# Designing a minibinder against a Bacteroidota response regulator

The target was a response regulator from Bacteroidota.

Target sequence: MMELRSRKILVVDDEPDIVEILTYNLEKENFTVFKAYSGEECITSAIDNNPDMIILDIRMPGMTGIEACRTLRLNKTFENTPILFLTADSDEYTTMNAFDAGGSHFITKPIKPSILVSIIKELTKKEIG

Starting binder: MSEELKQHIIKVSEFQRKVMKKIRKAKKKYGPNSPKVKRLIKKFKIANKMVQEALKVLEKLLENPTPEAIKEMKKLLKAQKKKLKKLQQ

The predicted pose of the binder on its target:
Amino acid sequence: MMELRSRKILVVDDEPDIVEILTYNLEKENFTVFKAYSGEECITSAIDNNPDMIILDIRMPGMTGIEACRTLRLNKTFENTPILFLTADSDEYTTMNAFDAGGSHFITKPIKPSILVSIIKELTKKEIG
Amino acid sequence: MSEELKQHIIKVSEFQRKVMKKIRKAKKKYGPNSPKVKRLIKKFKIANKMVQEALKVLEKLLENPTPEAIKEMKKLLKAQKKKLKKLQQ
């Protein structure tokens, strides 16, 4: 029946190569992927596509990932949407600010895409049976 | 086997979210430099290190699931589950 649908993942990073390789690896695992290349695009794409999870870089020109996350959390639609930060910044201050903005998880780059997708698959398994 | 480590990482991240909410409330109630806030920040920092350590072990295991990597994973899981329980007290 319609019990299983493709999970929708929004991938957000200002580096196009990162977005493309994550998209490729996620689509191989049957995720539907939406792409954004800025914090502003993150917000518009989230509203347009209502993703089940957002993968979000912190350091982007203009609106940062932390600012985008905070903005999304003001919208009731995204109150509980898992937001996974993927970032080169691993210092404790950055990590605390990410969670304070409403982030769900925090993973530092570099990480192999296959490892990241494995974690994403585990995160998307959490359905109450 | 690697599923258990991934589930643990997720659980520690959920703990970090909960502690951050407590930090916000404690800052408002007691001030940002209070002993309560400092203790909660320490718990957050310990959990953050736990996640970083677990991710490194997960990466090693998924790339090269040798008996040694599996043993390292099991040892880490046992230690971190105990540590997380203590932090949640």
């Amino acid at each position: 029946m319609m019990e299983l649908r493709s999970r929708k993942i929004l991938v957000v990073d200002d580096e196009p190569d990162i977005v493309e390789i994550l998209t490729y690896n996620l689509e191989k695992e049957n995720f539907t992927v939406f792409k954004a290349y800025s914090g502003e695009e993150c917000i518009t794409s989230a509203i347009d596509n209502n993703p089940d999870m957002i993968i979000l870089d912190i350091r982007m020109p203009g609106m940062t990932g932390i600012e985008a996350c905070r903005t999304l959390r003001l919208n009731k639609t995204f109150e509980n949407t898992p937001i996974l930060f993927l970032t080169a910044d691993s210092d404790e201050y950055t990590t605390m600010n990410a969670f304070d903005a409403g982030g769900s998880h925090f993973i530092t780059k570099p990480i192999k895409p296959s490892i990241l997708v494995s974690i994403i698959k585990e995160l998307t398994k959490k359905e109450i049976g | 086997m690697s599923e258990e480590l991934k589930q643990h990482i997720i659980k520690v991240s959920e703990f970090q979210r909960k502690v951050m909410k407590k930090i916000r409330k404690a800052k408002k109630k007691y001030g940002p430099n209070s002993p309560k806030v400092k203790r909660l920040i320490k718990k957050f920092k310990i959990a953050n290190k736990m996640v970083q350590e677990a991710l490194k072990v997960l990466e090693k295991l998924l790339e090269n699931p040798t008996p040694e990597a599996i043993k390292e994973m099991k040892k880490l899981l046992k230690a971190q589950k105990k540590k997380l329980k203590k932090l949640q007290q």

All structures, and all gains, losses and ties in binding, were computed rather than measured.

## R24I and L55E

Within the binder, R24I and L55E sharply decreased predicted affinity. Arg24, in the first helix, had formed a salt bridge with target Asp100, while Leu55, in the second, had rested against target Ile107. No reliable placement emerged for the variant, so neither swap could be singled out, and the starting binder was kept.

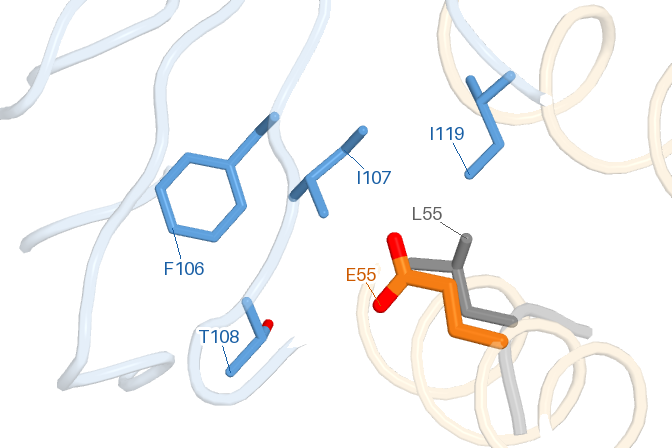
L55E near target Phe106, Ile107, Thr108 and Ile119, with the old side chain gray, the new one orange and target residues blue. Only one of the repeated predictions is pictured each time, with dashes for its possible hydrogen bonds; some don't hold up in repeat predictions, and the text doesn't count them.

## Q52V and L62M

The Q52V/L62M variant was predicted to bind far better and became the best design so far. In the second helix, Gln52 had only grazed target Ser90, whereas Val52 met Phe106. Met62 kept leucine's contact with target Ile115 and added Ser118. Binder Asn48 also gained hydrogen bonds, though Lys45 lost its salt bridge. Better nonpolar packing probably helped.

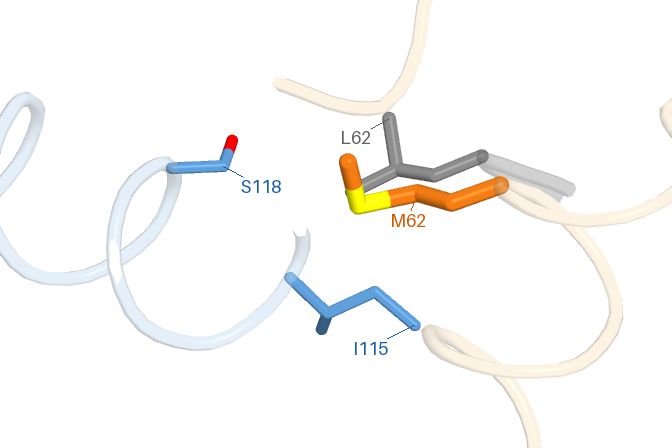
L62M beside target Ile115 and Ser118.

## L55N and E63W

With L55N and E63W, the complex was expected to form much less readily, and both were discarded. Asn55 merely skimmed the target strand that leucine had leaned on. Farther along the second helix, Trp63 found no lasting partner to replace glutamate's salt bridge with target Lys112.

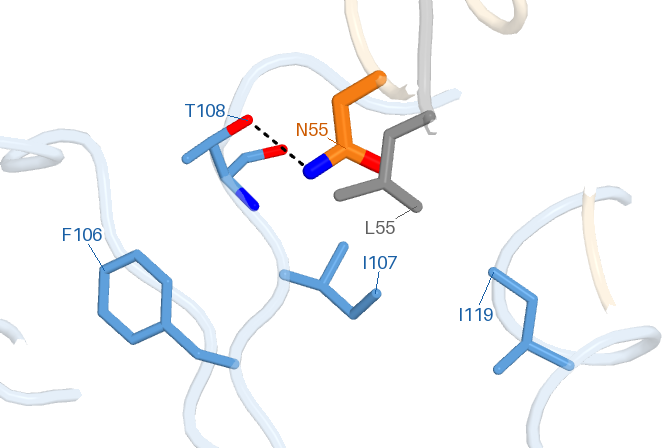
L55N near target Phe106, Ile107 and Thr108.

## R17K and V52R

When introduced, R17K and V52R impaired modelled binding and were dropped. In the first helix, Lys17 retained arginine's contact with target Phe99 but lost Ser104. Arg52 gave up valine's hold on target Phe106, and binder Asn48 lost its hydrogen bonds. A long, charged side chain seemed a poor substitute beside that aromatic ring.

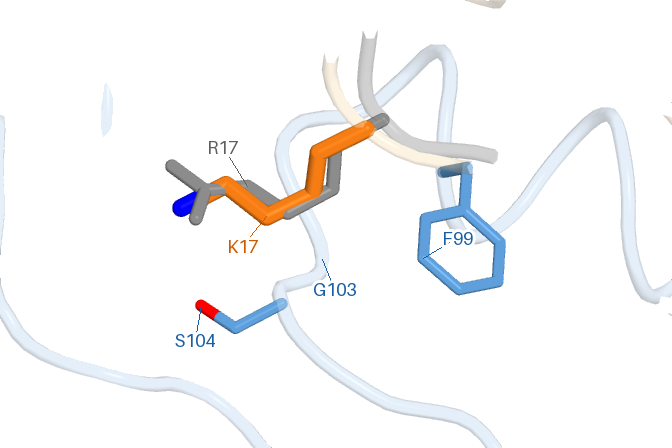
R17K near target Phe99 and Ser104.

## S13L and K45R

S13L with K45R greatly lowered predicted affinity, so neither was kept. Ser13, in the first helix, had fitted against target His105, which the larger leucine hardly engaged. In the second helix, Arg45 added a salt bridge to lysine's contact with target Glu92, but binder Arg17 left Phe99. Bulk at position 13 may have disturbed the fit.

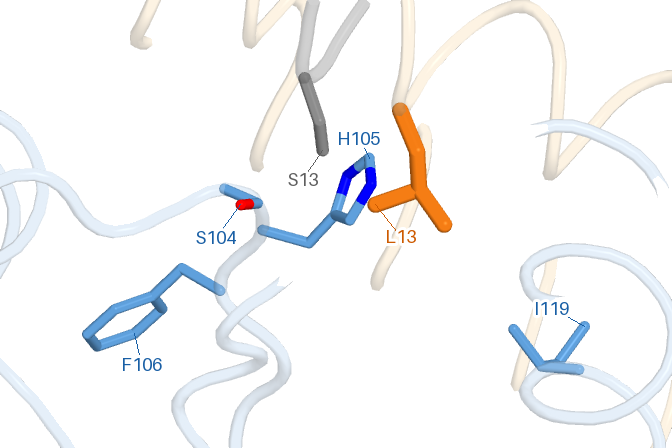
S13L near target His105, Phe106 and Ile119.

## I41V and L55F

The I41V/L55F variant was dropped, with much weaker predicted binding. In the second helix, Val41 touched target Met96 as isoleucine had, and Phe55 extended beyond Ile107 to Ile111 and Ile119. However, binder Asn48, Val51 and Val52 all lost target Phe106. The larger ring may have gained its contacts at its neighbours' expense.

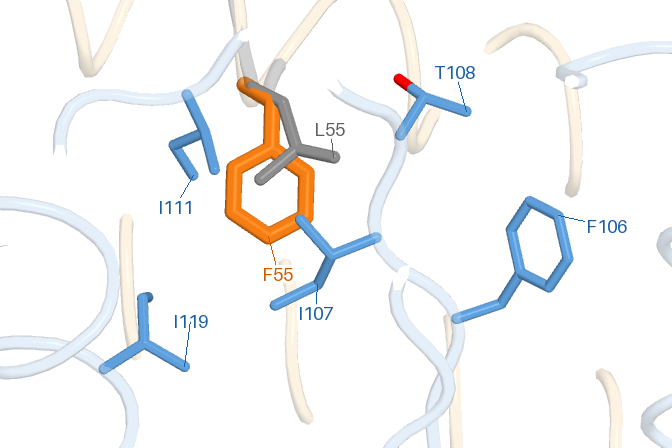
L55F among target Phe106, Ile107, Ile111 and Ile119.

## N48R and E63D

After N48R and E63D, the complex was expected to form less readily, and the pair was set aside. Asp63 preserved the salt bridge to target Lys112. Midway along the second helix, Arg48 kept asparagine's hydrogen bond to the target's Ser90 backbone but lost the one to Thr95. Binder positions 48, 51 and 52 all left Phe106, a plausible cause.

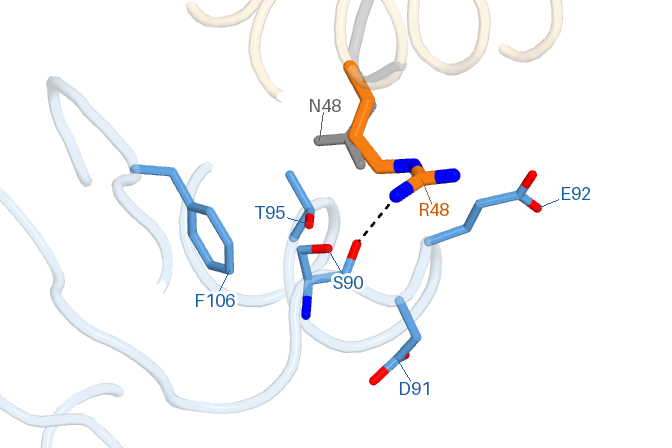
N48R near target Ser90, Glu92, Thr95 and Phe106.

## N48Y and L55Q

Together, N48Y and L55Q improved modelled binding, giving a new best design so far. Tyr48 lost the hydrogen bond to target Thr95 but kept the one to Ser90 and, unlike arginine, stayed against Phe106. Gln55 traded leucine's Ile107 contact for hydrogen bonds to target Thr108, including its backbone. Glutamine may have reached where the shorter asparagine could not, though neither swap was tested alone.

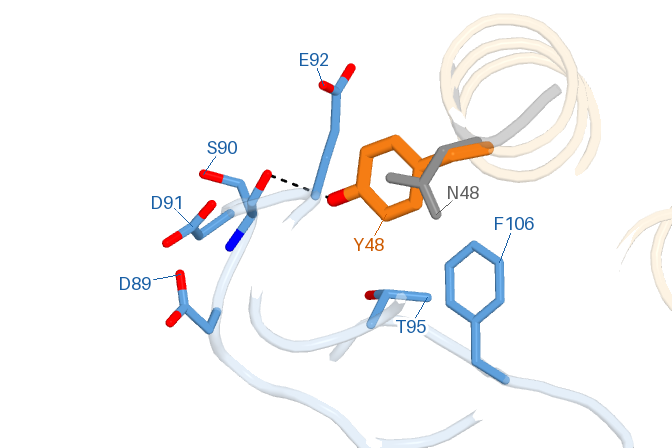
N48Y beside target Ser90, Glu92, Thr95 and Phe106.

## Q16F and R24W

Q16F and R24W reduced predicted affinity and were not retained. In the first helix, Phe16 added target Phe106 to glutamine's Phe99 contact, while binder Val52 lost Phe106. Trp24 made no stable contact, forfeiting arginine's salt bridge and backbone hydrogen bond to target Asp100. Those losses may have outweighed the new aromatic contact.

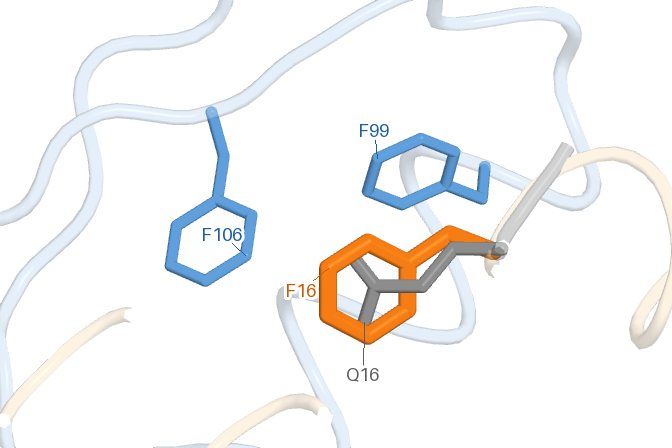
Q16F beside target Phe99 and Phe106.

## F44L and V51I

The F44L/V51I variant was computed to bind far worse and was discarded. In the second helix, Phe44 had spanned target Thr95, Met96 and Phe99. Leucine reached only Met96, which binder Met20 no longer touched. Ile51 met target Phe106 just as valine had, so losing the broad ring seemed the likelier problem.

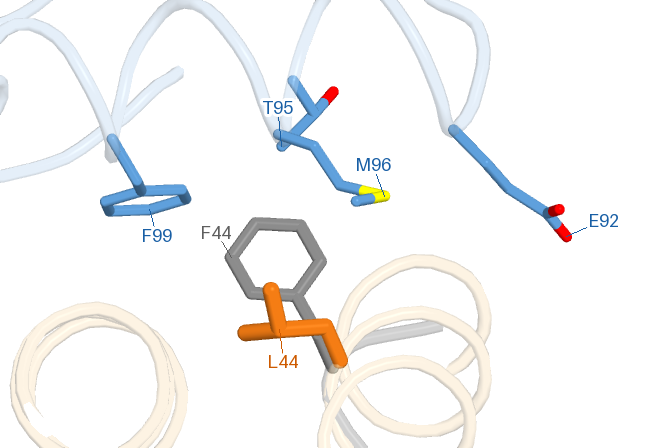
F44L near target Thr95, Met96 and Phe99.

## M20R and K45R

With M20R and K45R, complex formation was predicted to be much less favorable, and neither went forward. Met20, in the first helix, had covered target Met96, Phe99 and Asp100. Arg20 hydrogen-bonded to the backbone of the last two but abandoned Met96, while Arg45 simply stayed against target Glu92. The new bonds apparently could not replace nonpolar cover.

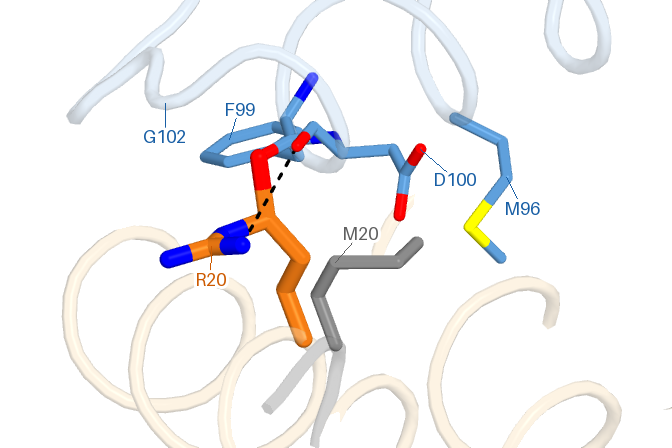
M20R near target Met96, Phe99 and Asp100.

## F44M and E63K

Introducing F44M and E63K impaired predicted binding, leaving the best design so far unchanged. Met44 held target Met96 and Phe99 but lost Thr95, and binder Met20 again slipped off Met96. Lys63 reversed the charge that had paired with target Lys112 and found no steady partner. Either swap could have contributed.

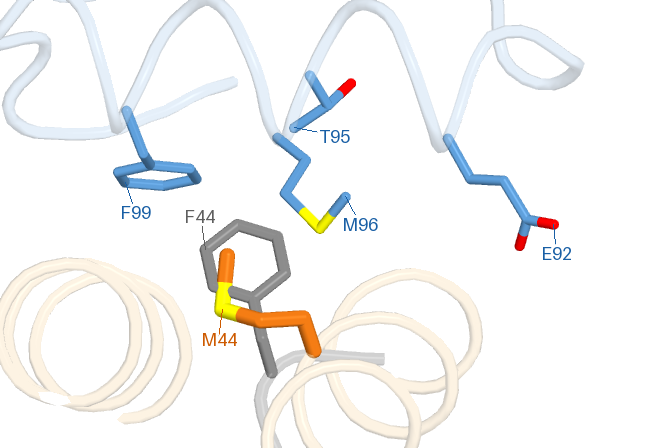
F44M near target Thr95, Met96 and Phe99.

## K6E and Q16Y

K6E and Q16Y caused a large fall in computed affinity and were dropped. Early in the first helix, Lys6 had hydrogen-bonded to target Ser118 and touched Ile119 and Glu122. Glu6 instead paired with target Lys112, while Tyr16 left Phe99 for a hydrogen bond to the Phe106 backbone. Binder Ile10 and Ser13 also lost contacts, suggesting that the helix had shifted.

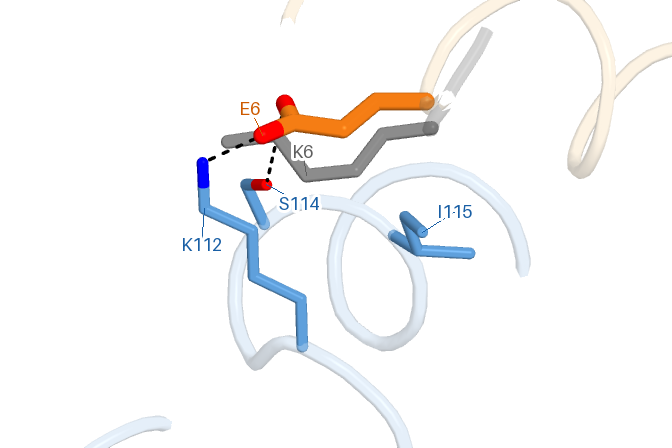
K6E near target Lys112 and Ile115, with the old binder laid onto the new pose.

## S13K and K45R

The S13K/K45R variant was predicted to bind far worse and was discarded. Ser13 had touched target His105 and Lys45 had touched Glu92, but the new complex was too uncertain to interpret. As with leucine, position 13 may have lacked room, although K45R accompanied both swaps and could not be cleared.

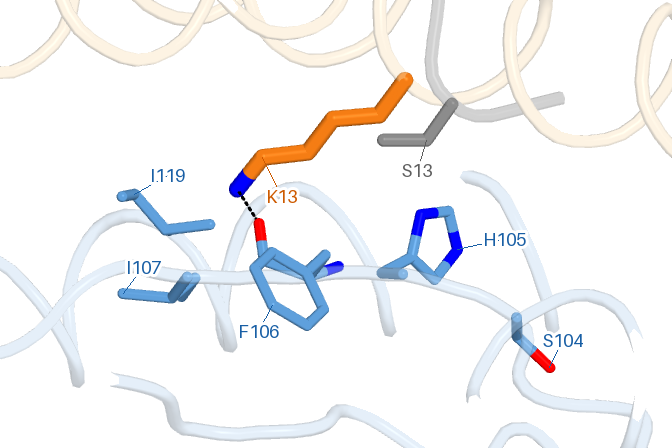
S13K near target Ser104, His105 and Phe106.

## E14Q and Q16M

With E14Q and Q16M, the complex was expected to form more readily, and this became the best design so far. In the first helix, Glu14 had sat near the like charge of target Glu127, whereas neutral Gln14 hydrogen-bonded to it. Met16 kept target Phe99 and added Phe106 without displacing binder Val52. Relieved repulsion and a flexible nonpolar chain may both have helped.

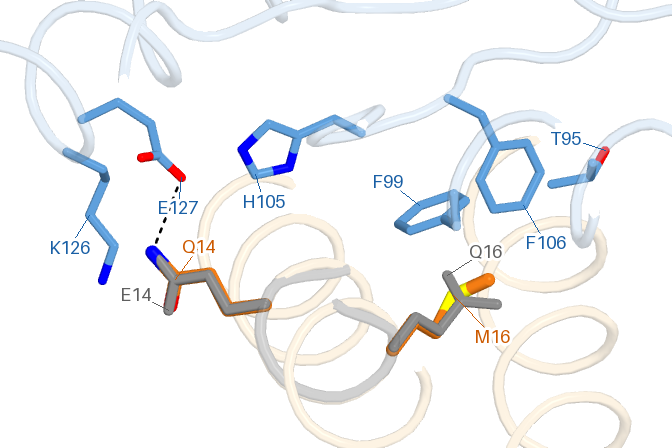
E14Q and Q16M near target Glu127, Phe99 and Phe106.

## I10Y and R24N

When introduced, I10Y and R24N left predicted binding about the same and were not adopted. In the first helix, Tyr10 kept target Leu123 and Lys126, exchanging Glu122 for His105 and Glu127, while binder Gln7 and Gln14 lost hydrogen bonds. Asn24 replaced the salt bridge to target Asp100 with a hydrogen bond, hinting that a neutral polar partner could suffice.

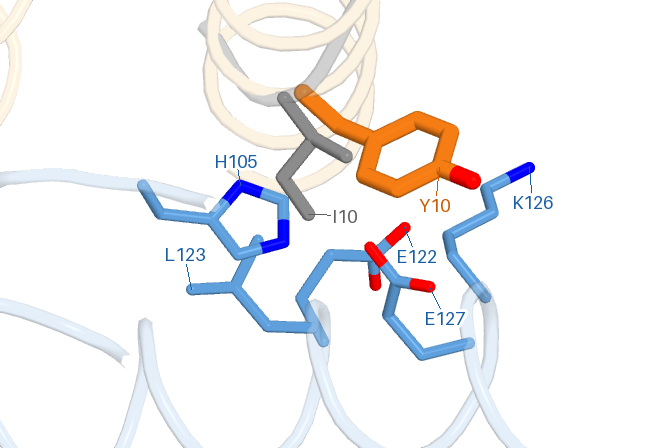
I10Y near target His105, Leu123, Lys126 and Glu127.

## E3K and R17Q

E3K and R17Q scarcely altered predicted affinity, so neither was carried forward. At the start of the first helix, Lys3 settled against target Glu122, which glutamate had only brushed. Gln17 lost arginine's salt bridge to target Glu127 but kept Phe99 and Ser104, hydrogen-bonding to the latter's backbone. Gains and losses may have cancelled.

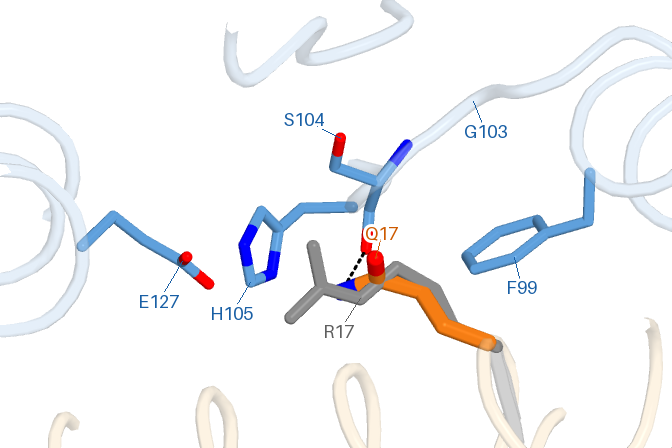
R17Q near target Phe99, Ser104 and Glu127.

## The resulting design

The best design overall carried E14Q, Q16M, N48Y, Q52V, L55Q and L62M. It was predicted to bind far better than the starting binder, with a confidently modelled interface.

Final binder: MSEELKQHIIKVSQFMRKVMKKIRKAKKKYGPNSPKVKRLIKKFKIAYKMVVEAQKVLEKLMENPTPEAIKEMKKLLKAQKKKLKKLQQ

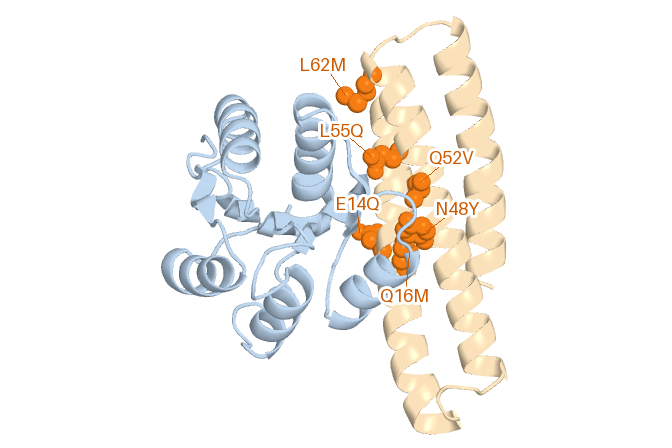
The whole final complex, with the target pale blue, the binder pale orange and side chains changed from the start as orange spheres.

## What this target wants from a binder

Because swaps came in pairs, each preference remained an inference. The predictions favored nonpolar cover of target Met96, Phe99 and Phe106: a broad ring at binder position 44, methionines at 16 and 20, tyrosine at 48, and valines at 51 and 52. Binder Leu58 and Met62 extended that cover to target Ile119 and Ile115.

Around this core, they favored matched polar partners: binder Gln55 for target Thr108, Gln14 for Glu127, Lys6 for Ser118, arginine or asparagine at 24 for Asp100, and an acidic residue at 63 near Lys112. Binder positions 3, 10 and 17 appeared to allow some variation.

The predictions argued against enlarging binder Ser13, replacing Phe44 with leucine or methionine, placing aromatic rings at 16 or 55, and putting arginine at 20, 48 or 52. Above all, they disfavored new contacts that came at the cost of the hold on target Met96, Phe99 and Phe106.